# Changing the interface of a minibinder against a TetR family regulator

The target was a TetR family transcriptional regulator from Actinomycetes.

Target sequence: MGRVSQAEAKANRERVVEAASRLIRERGVAEVGIVDVMQSIGLTQGGFYKQFASKSALVDEAIAKGLADNIRDLVSLDEVAGDHGAAWRSLVESYLSVEHRDDPGGGCPTAGFAGDTARHPEHRGTYAAGVEEMAAWIAPGNAGLAALATLVGGILLARATSGTGLSTRILTAVGEAATKPAGGPSADDAHAAAASPPGAV

Starting binder: SLEDVVRAFKEIRRGESSSDDDGEEERYIEFNTDLDEFSRVARFLRMVAALLRRDPRFASATVEIVEDEEEKRITFRVRRRPPRSQ

Computed backbone of the complex, before any changes:
């Protein structure tokens, strides 16, 4: 019988949430059992119920963790870039890439959790909050929502057509659309509210 | 941590803006990361690579990311091409 410290138990709990987030984004919630998550980090299923009330509770935390990490990383990208426009363009290039297409588990959680939350209403509140945060990072108002939807739609379709020439055509087409002001509403032309955050730190 | 990554790259960017630094220079940063975070860190570094590739101050540079999941290591390299004085 292993005795673990409170610090070890907390660290193990965080590892469970992170592993769940990655596996669910890779496989979908229906294909990921508690055993799969616990085994991926070398823990037993028995320890799961000491930390979590249910699989659904773990899933909700995994979604929240992925979304929180995503926005934190985007804020960090602003800091490195010192110019939000530059950060945005670098996100578009890296988002609509083969590397991101082929790694859903390590990819954008907004894209990765979209299908599961559409099918499982109990997690939609958590997911919607993350959508709003990422959209607001991109641009204020409807322009940010539209730009986010463009990226997510692009990566999901590119993944769904992987292994065909259409996949890379989609990545290219969507990347051009996301950075161009033509053809539809775009945050790129909403200048008053799209201020870069460089002076803040 | 990601904060350490951010600080390292802000210093690289700051050095280029105030630098008399030219010629052949290779800089690299090695990150040791747990498998749990490996893909997230790799993804962030790809965003930074895209940022640097679009920066005119890095126009003659090659930006490279080498991932070694077995060694839990990611190497980010910026290699400047020497100027042609010919």
């Amino acid at each position: 019988m292993g005795r673990v410290s409170q610090a070890e138990a907390k660290a193990n709990r965080e590892r469970v949430v992170e592993a769940a987030s990655r596996l669910i984004r890779e496989r979908g919630v229906a294909e990921v059992g508690i055993v799969d998550v616990m085994q991926s980090i070398g823990l037993t299923q028995g320890g799961f119920y000491k930390q979590f009330a249910s699989k659904s509770a773990l899933v909700d935390e995994a979604i929240a963790k992925g979304l929180a990490d995503n926005i934190r990383d985007l804020v960090s990208l602003d800091e490195v870039a010192g110019d939000h426009g530059a950060a945005w363009r670098s996100l578009v290039e890296s988002y609509l890439s083969v590397e991101h297409r082929d790694d859903p588990g390590g990819g954008c959680p907004t894209a990765g959790f979209a299908g599961d939350t559409a099918r499982h209403p109990e997690h939609r509140g958590t997911y919607a909050a993350g959508v709003e945060e990422m959209a607001a990072w991109i641009a204020p108002g409807n322009a940010g929502l539209a730009a986010l939807a463009t990226l997510v739609g692009g990566i999901l379709l590119a993944r769904a057509t992987s292994g065909t020439g259409l996949s890379t055509r989609i990545l290219t087409a969507v990347g051009e659309a996301a950075t161009k002001p033509a053809g539809g509403p775009s945050a790129d032309d909403a200048h008053a509210a799209a201020a870069s955050p460089p002076g803040a730190v | 941590s990601l904060e350490d990554v951010v600080r390292a790259f802000k210093e690289i960017r700051r050095g280029e803006s105030s630098s008399d630094d030219d010629g052949e220079e290779e800089r690299y940063i090695e990150f040791n990361t747990d498998l749990d975070e490996f893909s997230r860190v790799a993804r962030f570094l790809r965003m930074v690579a895209a940022l640097l590739r679009r920066d005119p101050r890095f126009a003659s540079a090659t930006v490279e990311i080498v991932e070694d999941e077995e060694e839990k290591r990611i190497t980010f390299r910026v290699r400047r091409r020497p100027p042609r004085s010919q």

All structures and effects on binding described here were computed, and none was tested by experiment.

## Step 1: R13M and A50N

The R13M/A50N variant was predicted to bind about as strongly as the starting design. In binder helix 1, M13 rested against target V80 instead of hydrogen bonding to its backbone. In helix 2, N50 kept alanine's contacts with target S90 and E93 and added a hydrogen bond to the S90 backbone. The starting design remained the current lead.

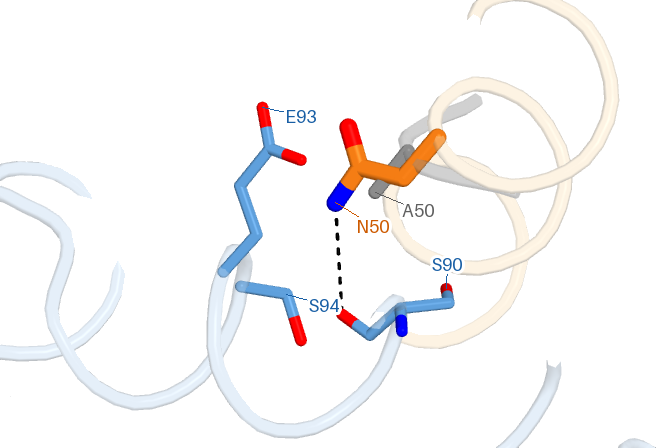
A50N beside target S90, E93 and S94, with the old side chain gray, the new one orange and target residues blue. Each close-up shows one of several predicted models, with close polar atoms joined by dashes; the text follows the consensus of the predictions, so the two can differ.

## Step 2: L2Y and R40Y

L2Y and R40Y rendered the binder less potent in predicted binding and were dropped. Binder Y2 gained a hydrogen bond to target D73. However, position 40 in helix 2 exchanged salt bridges with target D69 and D73 for a hydrogen bond to target R25. Losing a positive charge beside those acids probably outweighed the additions.

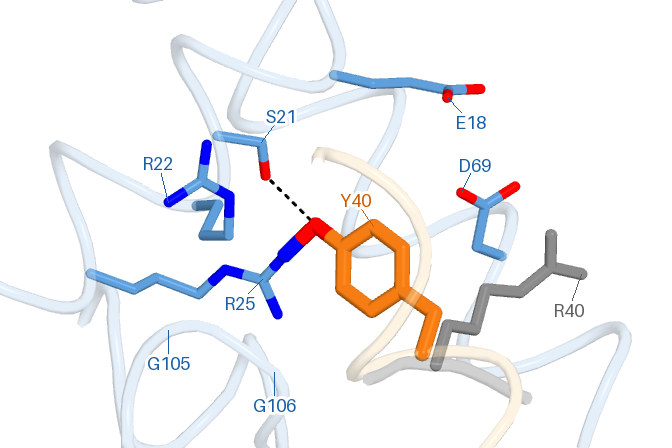
R40Y with target R22, R25 and D69.

## Step 3: S39E and R40Q

S39E with R40Q made a much worse predicted binder, and neither was kept. Binder Q40 still touched target D69 but formed no salt bridges. Binder E39 lay against target R22, giving up serine's hydrogen bond to target D103 and contact with G106. Both changes made helix 2 more negative, which plausibly suited these aspartates poorly.

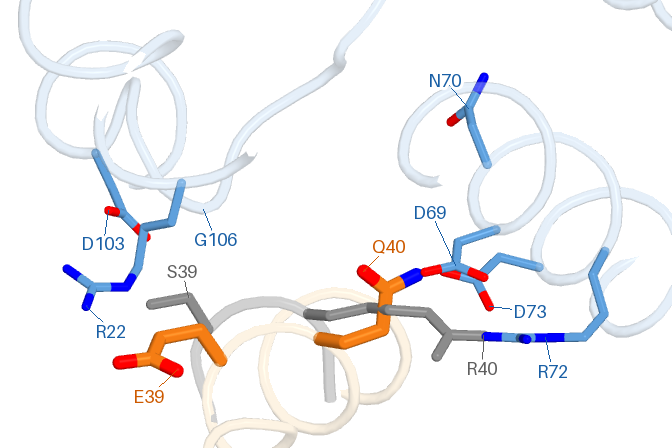
R40Q and S39E with target R22, D69, D73 and D103.

## Step 4: S39Q and R54Q

Against the current lead, the predicted outcome for S39Q and R54Q was a wash, so the lead stood. Binder Q39 lost the hydrogen bond to target D103. Farther along helix 2, Q54 replaced a salt bridge to target E93 with a hydrogen bond and removed a positive charge near target R89. These effects may have offset one another.

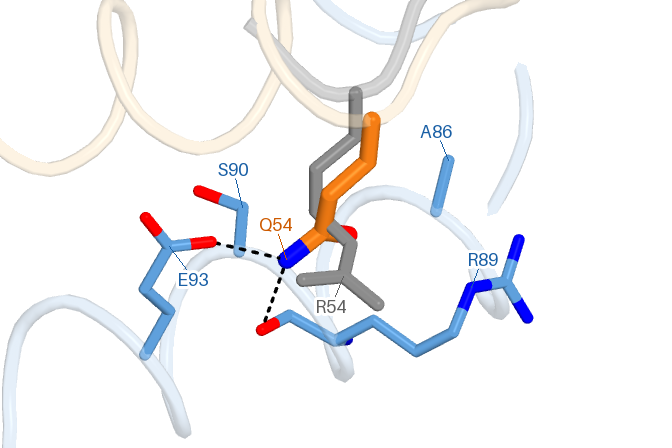
R54Q with target R89 and E93.

## Step 5: R13W and S39R

R13W and S39R had no net effect on modeled binding and were not retained. Binder W13 hydrogen bonded to the target backbone at A81 instead of V80. Binder R39 formed salt bridges with target E26 and D103 but also approached target R22, where repulsion may have canceled the benefit.

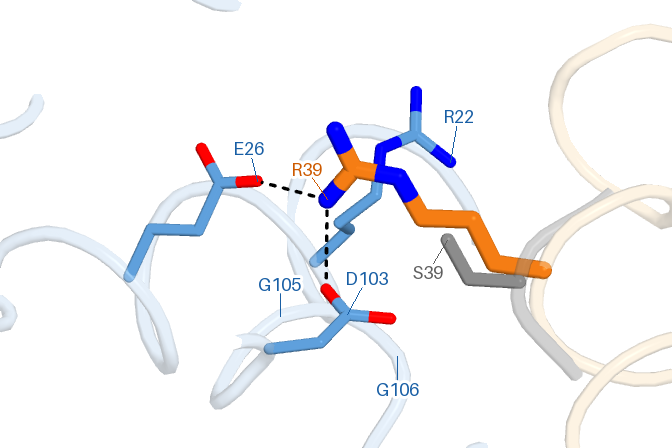
S39R with target R22, E26 and D103.

## Step 6: R46Y and L51Q

The R46Y/L51Q variant was predicted to bind less strongly than the current lead and was discarded. In binder helix 2, Y46 touched target E99 as arginine had. Binder Q51 stayed against target V80, A81 and S90 but lost A86. Placing a polar amide on this largely nonpolar patch seemed the likelier cause, although neither change was tried alone.

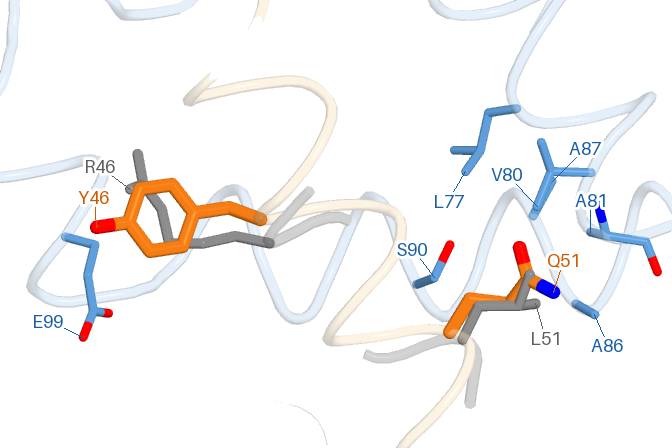
L51Q and R46Y with target V80, A81, A86, S90 and E99.

## Step 7: F9N and R40L

F9N and R40L rendered the binder far less potent in predicted binding, leaving the lead unchanged. Binder F9, in helix 1, had rested on target V80, while R40 had paired with target D69 and D73. The variant could not be placed reliably on the target, so its contacts were unknown. Removing hydrophobic packing and charge pairing together may have undermined the interface.

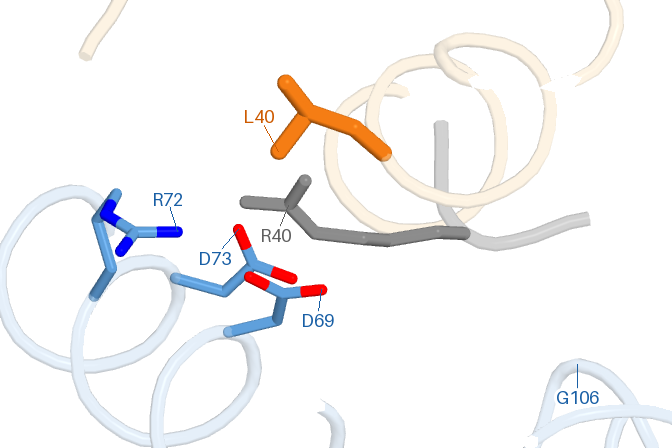
R40L with target D69, R72 and D73.

## Step 8: D36Y and A50H

D36Y with A50H brought no appreciable change in predicted binding, and neither was kept. In binder helix 2, Y36 traded a salt bridge with target R15 for new packing and a hydrogen bond to target D69. Binder H50 reached target S94 and hydrogen bonded to E93. Meanwhile, binder S39 and R43 lost their hydrogen bonds to the target, perhaps balancing the gains.

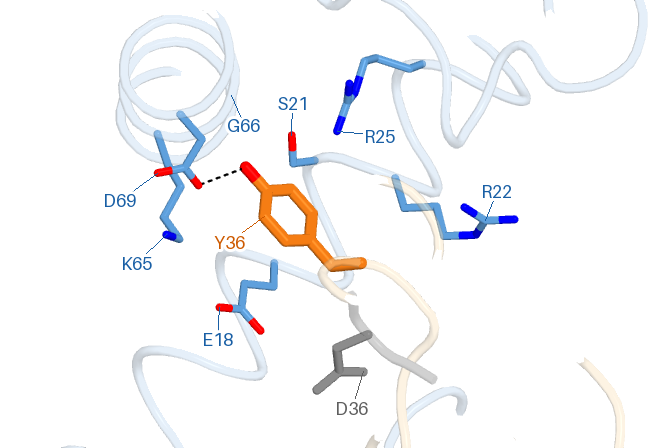
D36Y with target E18, S21, K65 and D69.

## Step 9: A50I and L52F

The predicted outcome for A50I and L52F was a gain, and this variant became the current lead. Binder I50 kept contact with target S90 and E93 and extended to S94, suggesting that a larger nonpolar side chain filled the space better than alanine. Position 52, also in helix 2, had no consistent target contact before or after. F52 might have acted through the binder's own packing, so neither change could be credited alone.

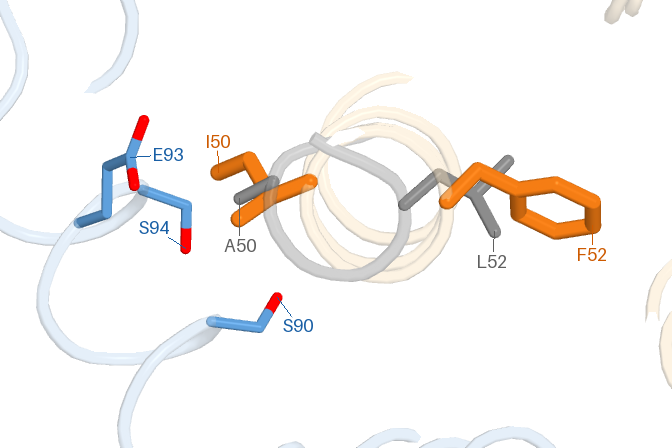
A50I and L52F with target S90, E93 and S94.

## Step 10: L35M and R46E

L35M and R46E had no net effect on computed binding and were left behind. Binder position 35, in helix 2, made no lasting target contact with either side chain. Binder E46 lost arginine's contact with target E99, which suggested that this contact contributed little.

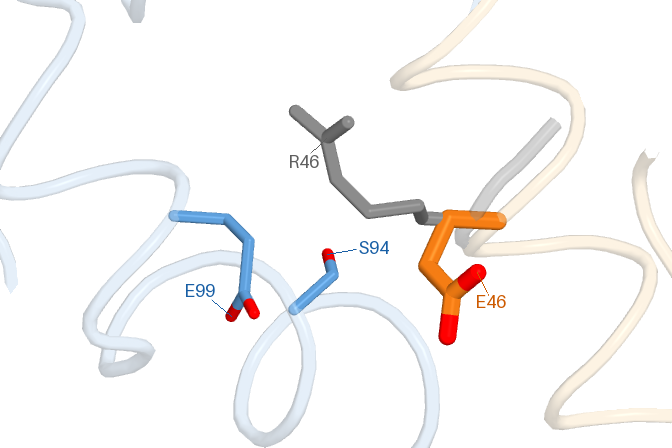
R46E with target S94 and E99.

## Step 11: R13E and R54M

The R13E/R54M variant was expected to bind less strongly than the current lead and was set aside. Binder R13 had hydrogen bonded to the backbone of target A81, whereas E13 only grazed V80. Binder M54 lay against target A86 and R89 but lost the salt bridge to E93. Unlike the earlier glutamine, it offered no hydrogen bond in exchange. Either lost polar contact could have mattered.

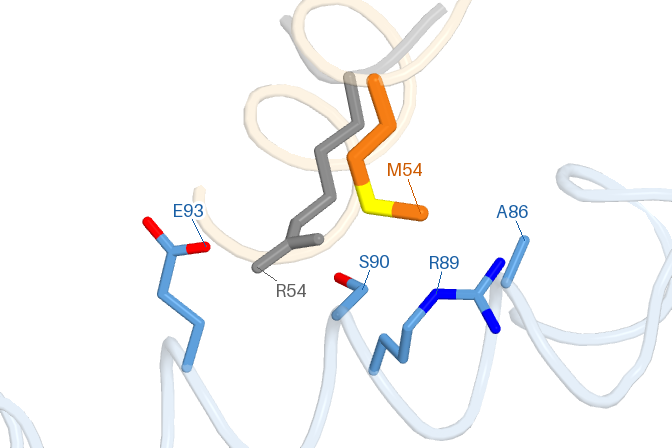
R54M with target A86, R89 and E93.

## Step 12: L2H and D36E

L2H and D36E rendered the binder more potent in predicted binding, and both joined the current lead. Binder E36 kept its contacts with target E18 and A19, reached I41, and formed a salt bridge with R15 instead of R22. Glutamate's extra methylene may have positioned the charge better. Binder L2 had rested against target R72, while H2 only brushed R72 and S76. The contacts pointed toward D36E, but its effect was not isolated.

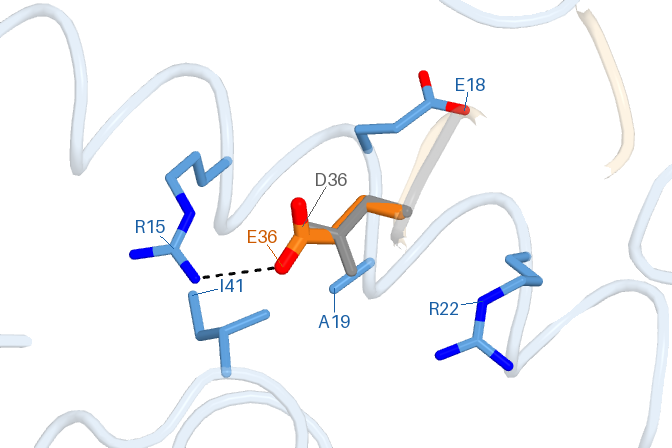
D36E with target R15, E18, A19, R22 and I41.

## Step 13: S17A and R43Y

S17A with R43Y left predicted binding about the same, and the lead stood. Binder position 17, in a loop, had no stable target contact either way. In helix 2, Y43 lost arginine's hydrogen bond to target N70 and contact with C108, but kept G107 and reached H100. Packing by the ring may have compensated.

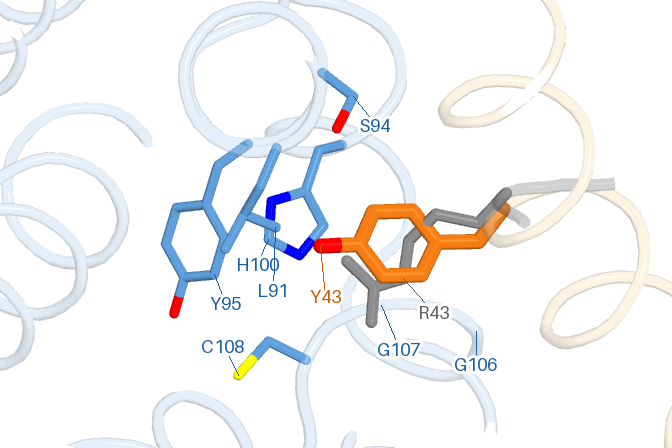
R43Y with target H100, G107 and C108.

## Step 14: E37F and R43Y

Compared with the current lead, E37F with R43Y was a predicted wash and was not adopted. In binder helix 2, F37 removed a negative charge beside target E18 and lay against both E18 and R15. Binder Y43 contacted target H100, G107 and C108, again without the N70 hydrogen bond. The contacts did not show why easing the repulsion brought no gain.

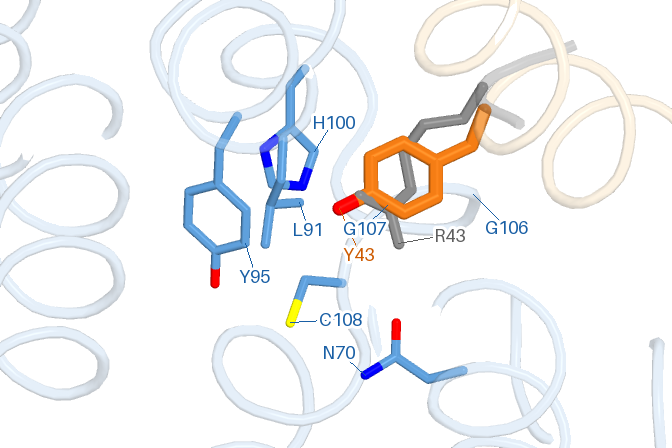
R43Y with target N70, H100, G107 and C108.

## Step 15: R43Y and V63L

R43Y with V63L greatly impaired modeled binding, and both were dropped. Binder Y43 contacted target H100 and G107 as before. Position 63, in binder strand 2, made no regular target contact with either side chain, yet binder V6 lost its packing against target S76, E79 and V80. Because R43Y had been tolerated in other pairings, V63L was the likelier cause, perhaps by disturbing the fold and shifting helix 1.

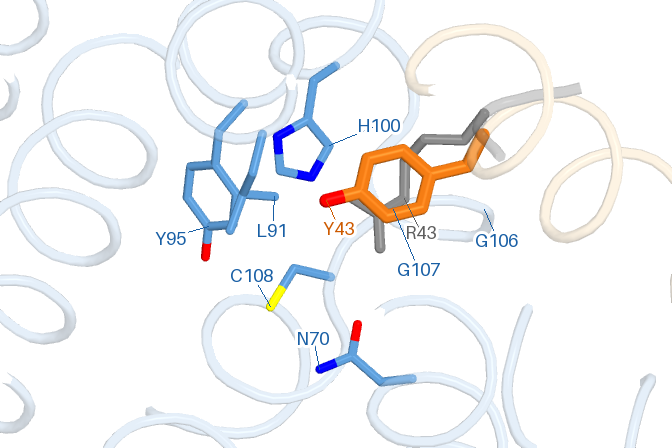
R43Y with target N70, H100 and G107.

## The final design

The best design carried L2H, D36E, A50I and L52F. It was predicted to bind better than the start, with a confidently modeled interface.

Final binder: SHEDVVRAFKEIRRGESSSDDDGEEERYIEFNTDLEEFSRVARFLRMVAILFRRDPRFASATVEIVEDEEEKRITFRVRRRPPRSQ

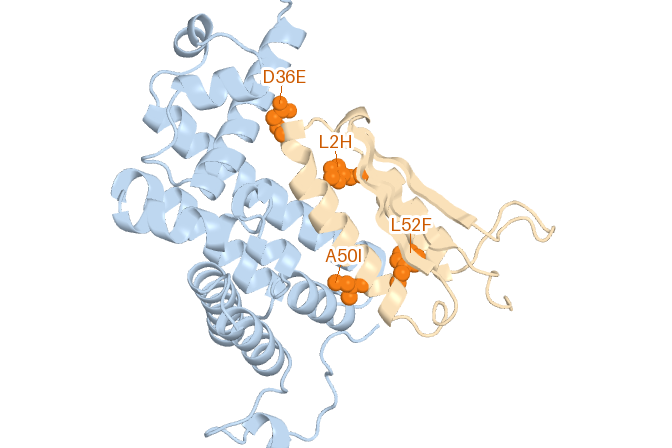
The final complex, with the target pale blue, the binder pale orange and side chains that differ from the start as orange spheres.

## What this target wants from a binder

The predictions favored an interface carried mainly by binder helix 2, with charges matched locally: arginine at 40 for target D69 and D73, and glutamate at 36 for target R15. They also favored nonpolar packing, with binder V6, F9, F44, M47 and L51 around target L77 and V80, and isoleucine at 50, accompanied by F52, over target S90, E93 and S94.

At binder positions 39 and 54, the tolerated side chains were neutral polar or positive, and those at 54 kept a polar contact with target E93. Positions 43 and 46 appeared more permissive, accepting tyrosine and glutamate respectively.

The predictions argued most consistently against replacing binder R40. They also disfavored variants with acids at 13 or 39, polar residues at 9 or 51, methionine at 54, or leucine at 63. Because changes came in pairs, each preference remained an inference.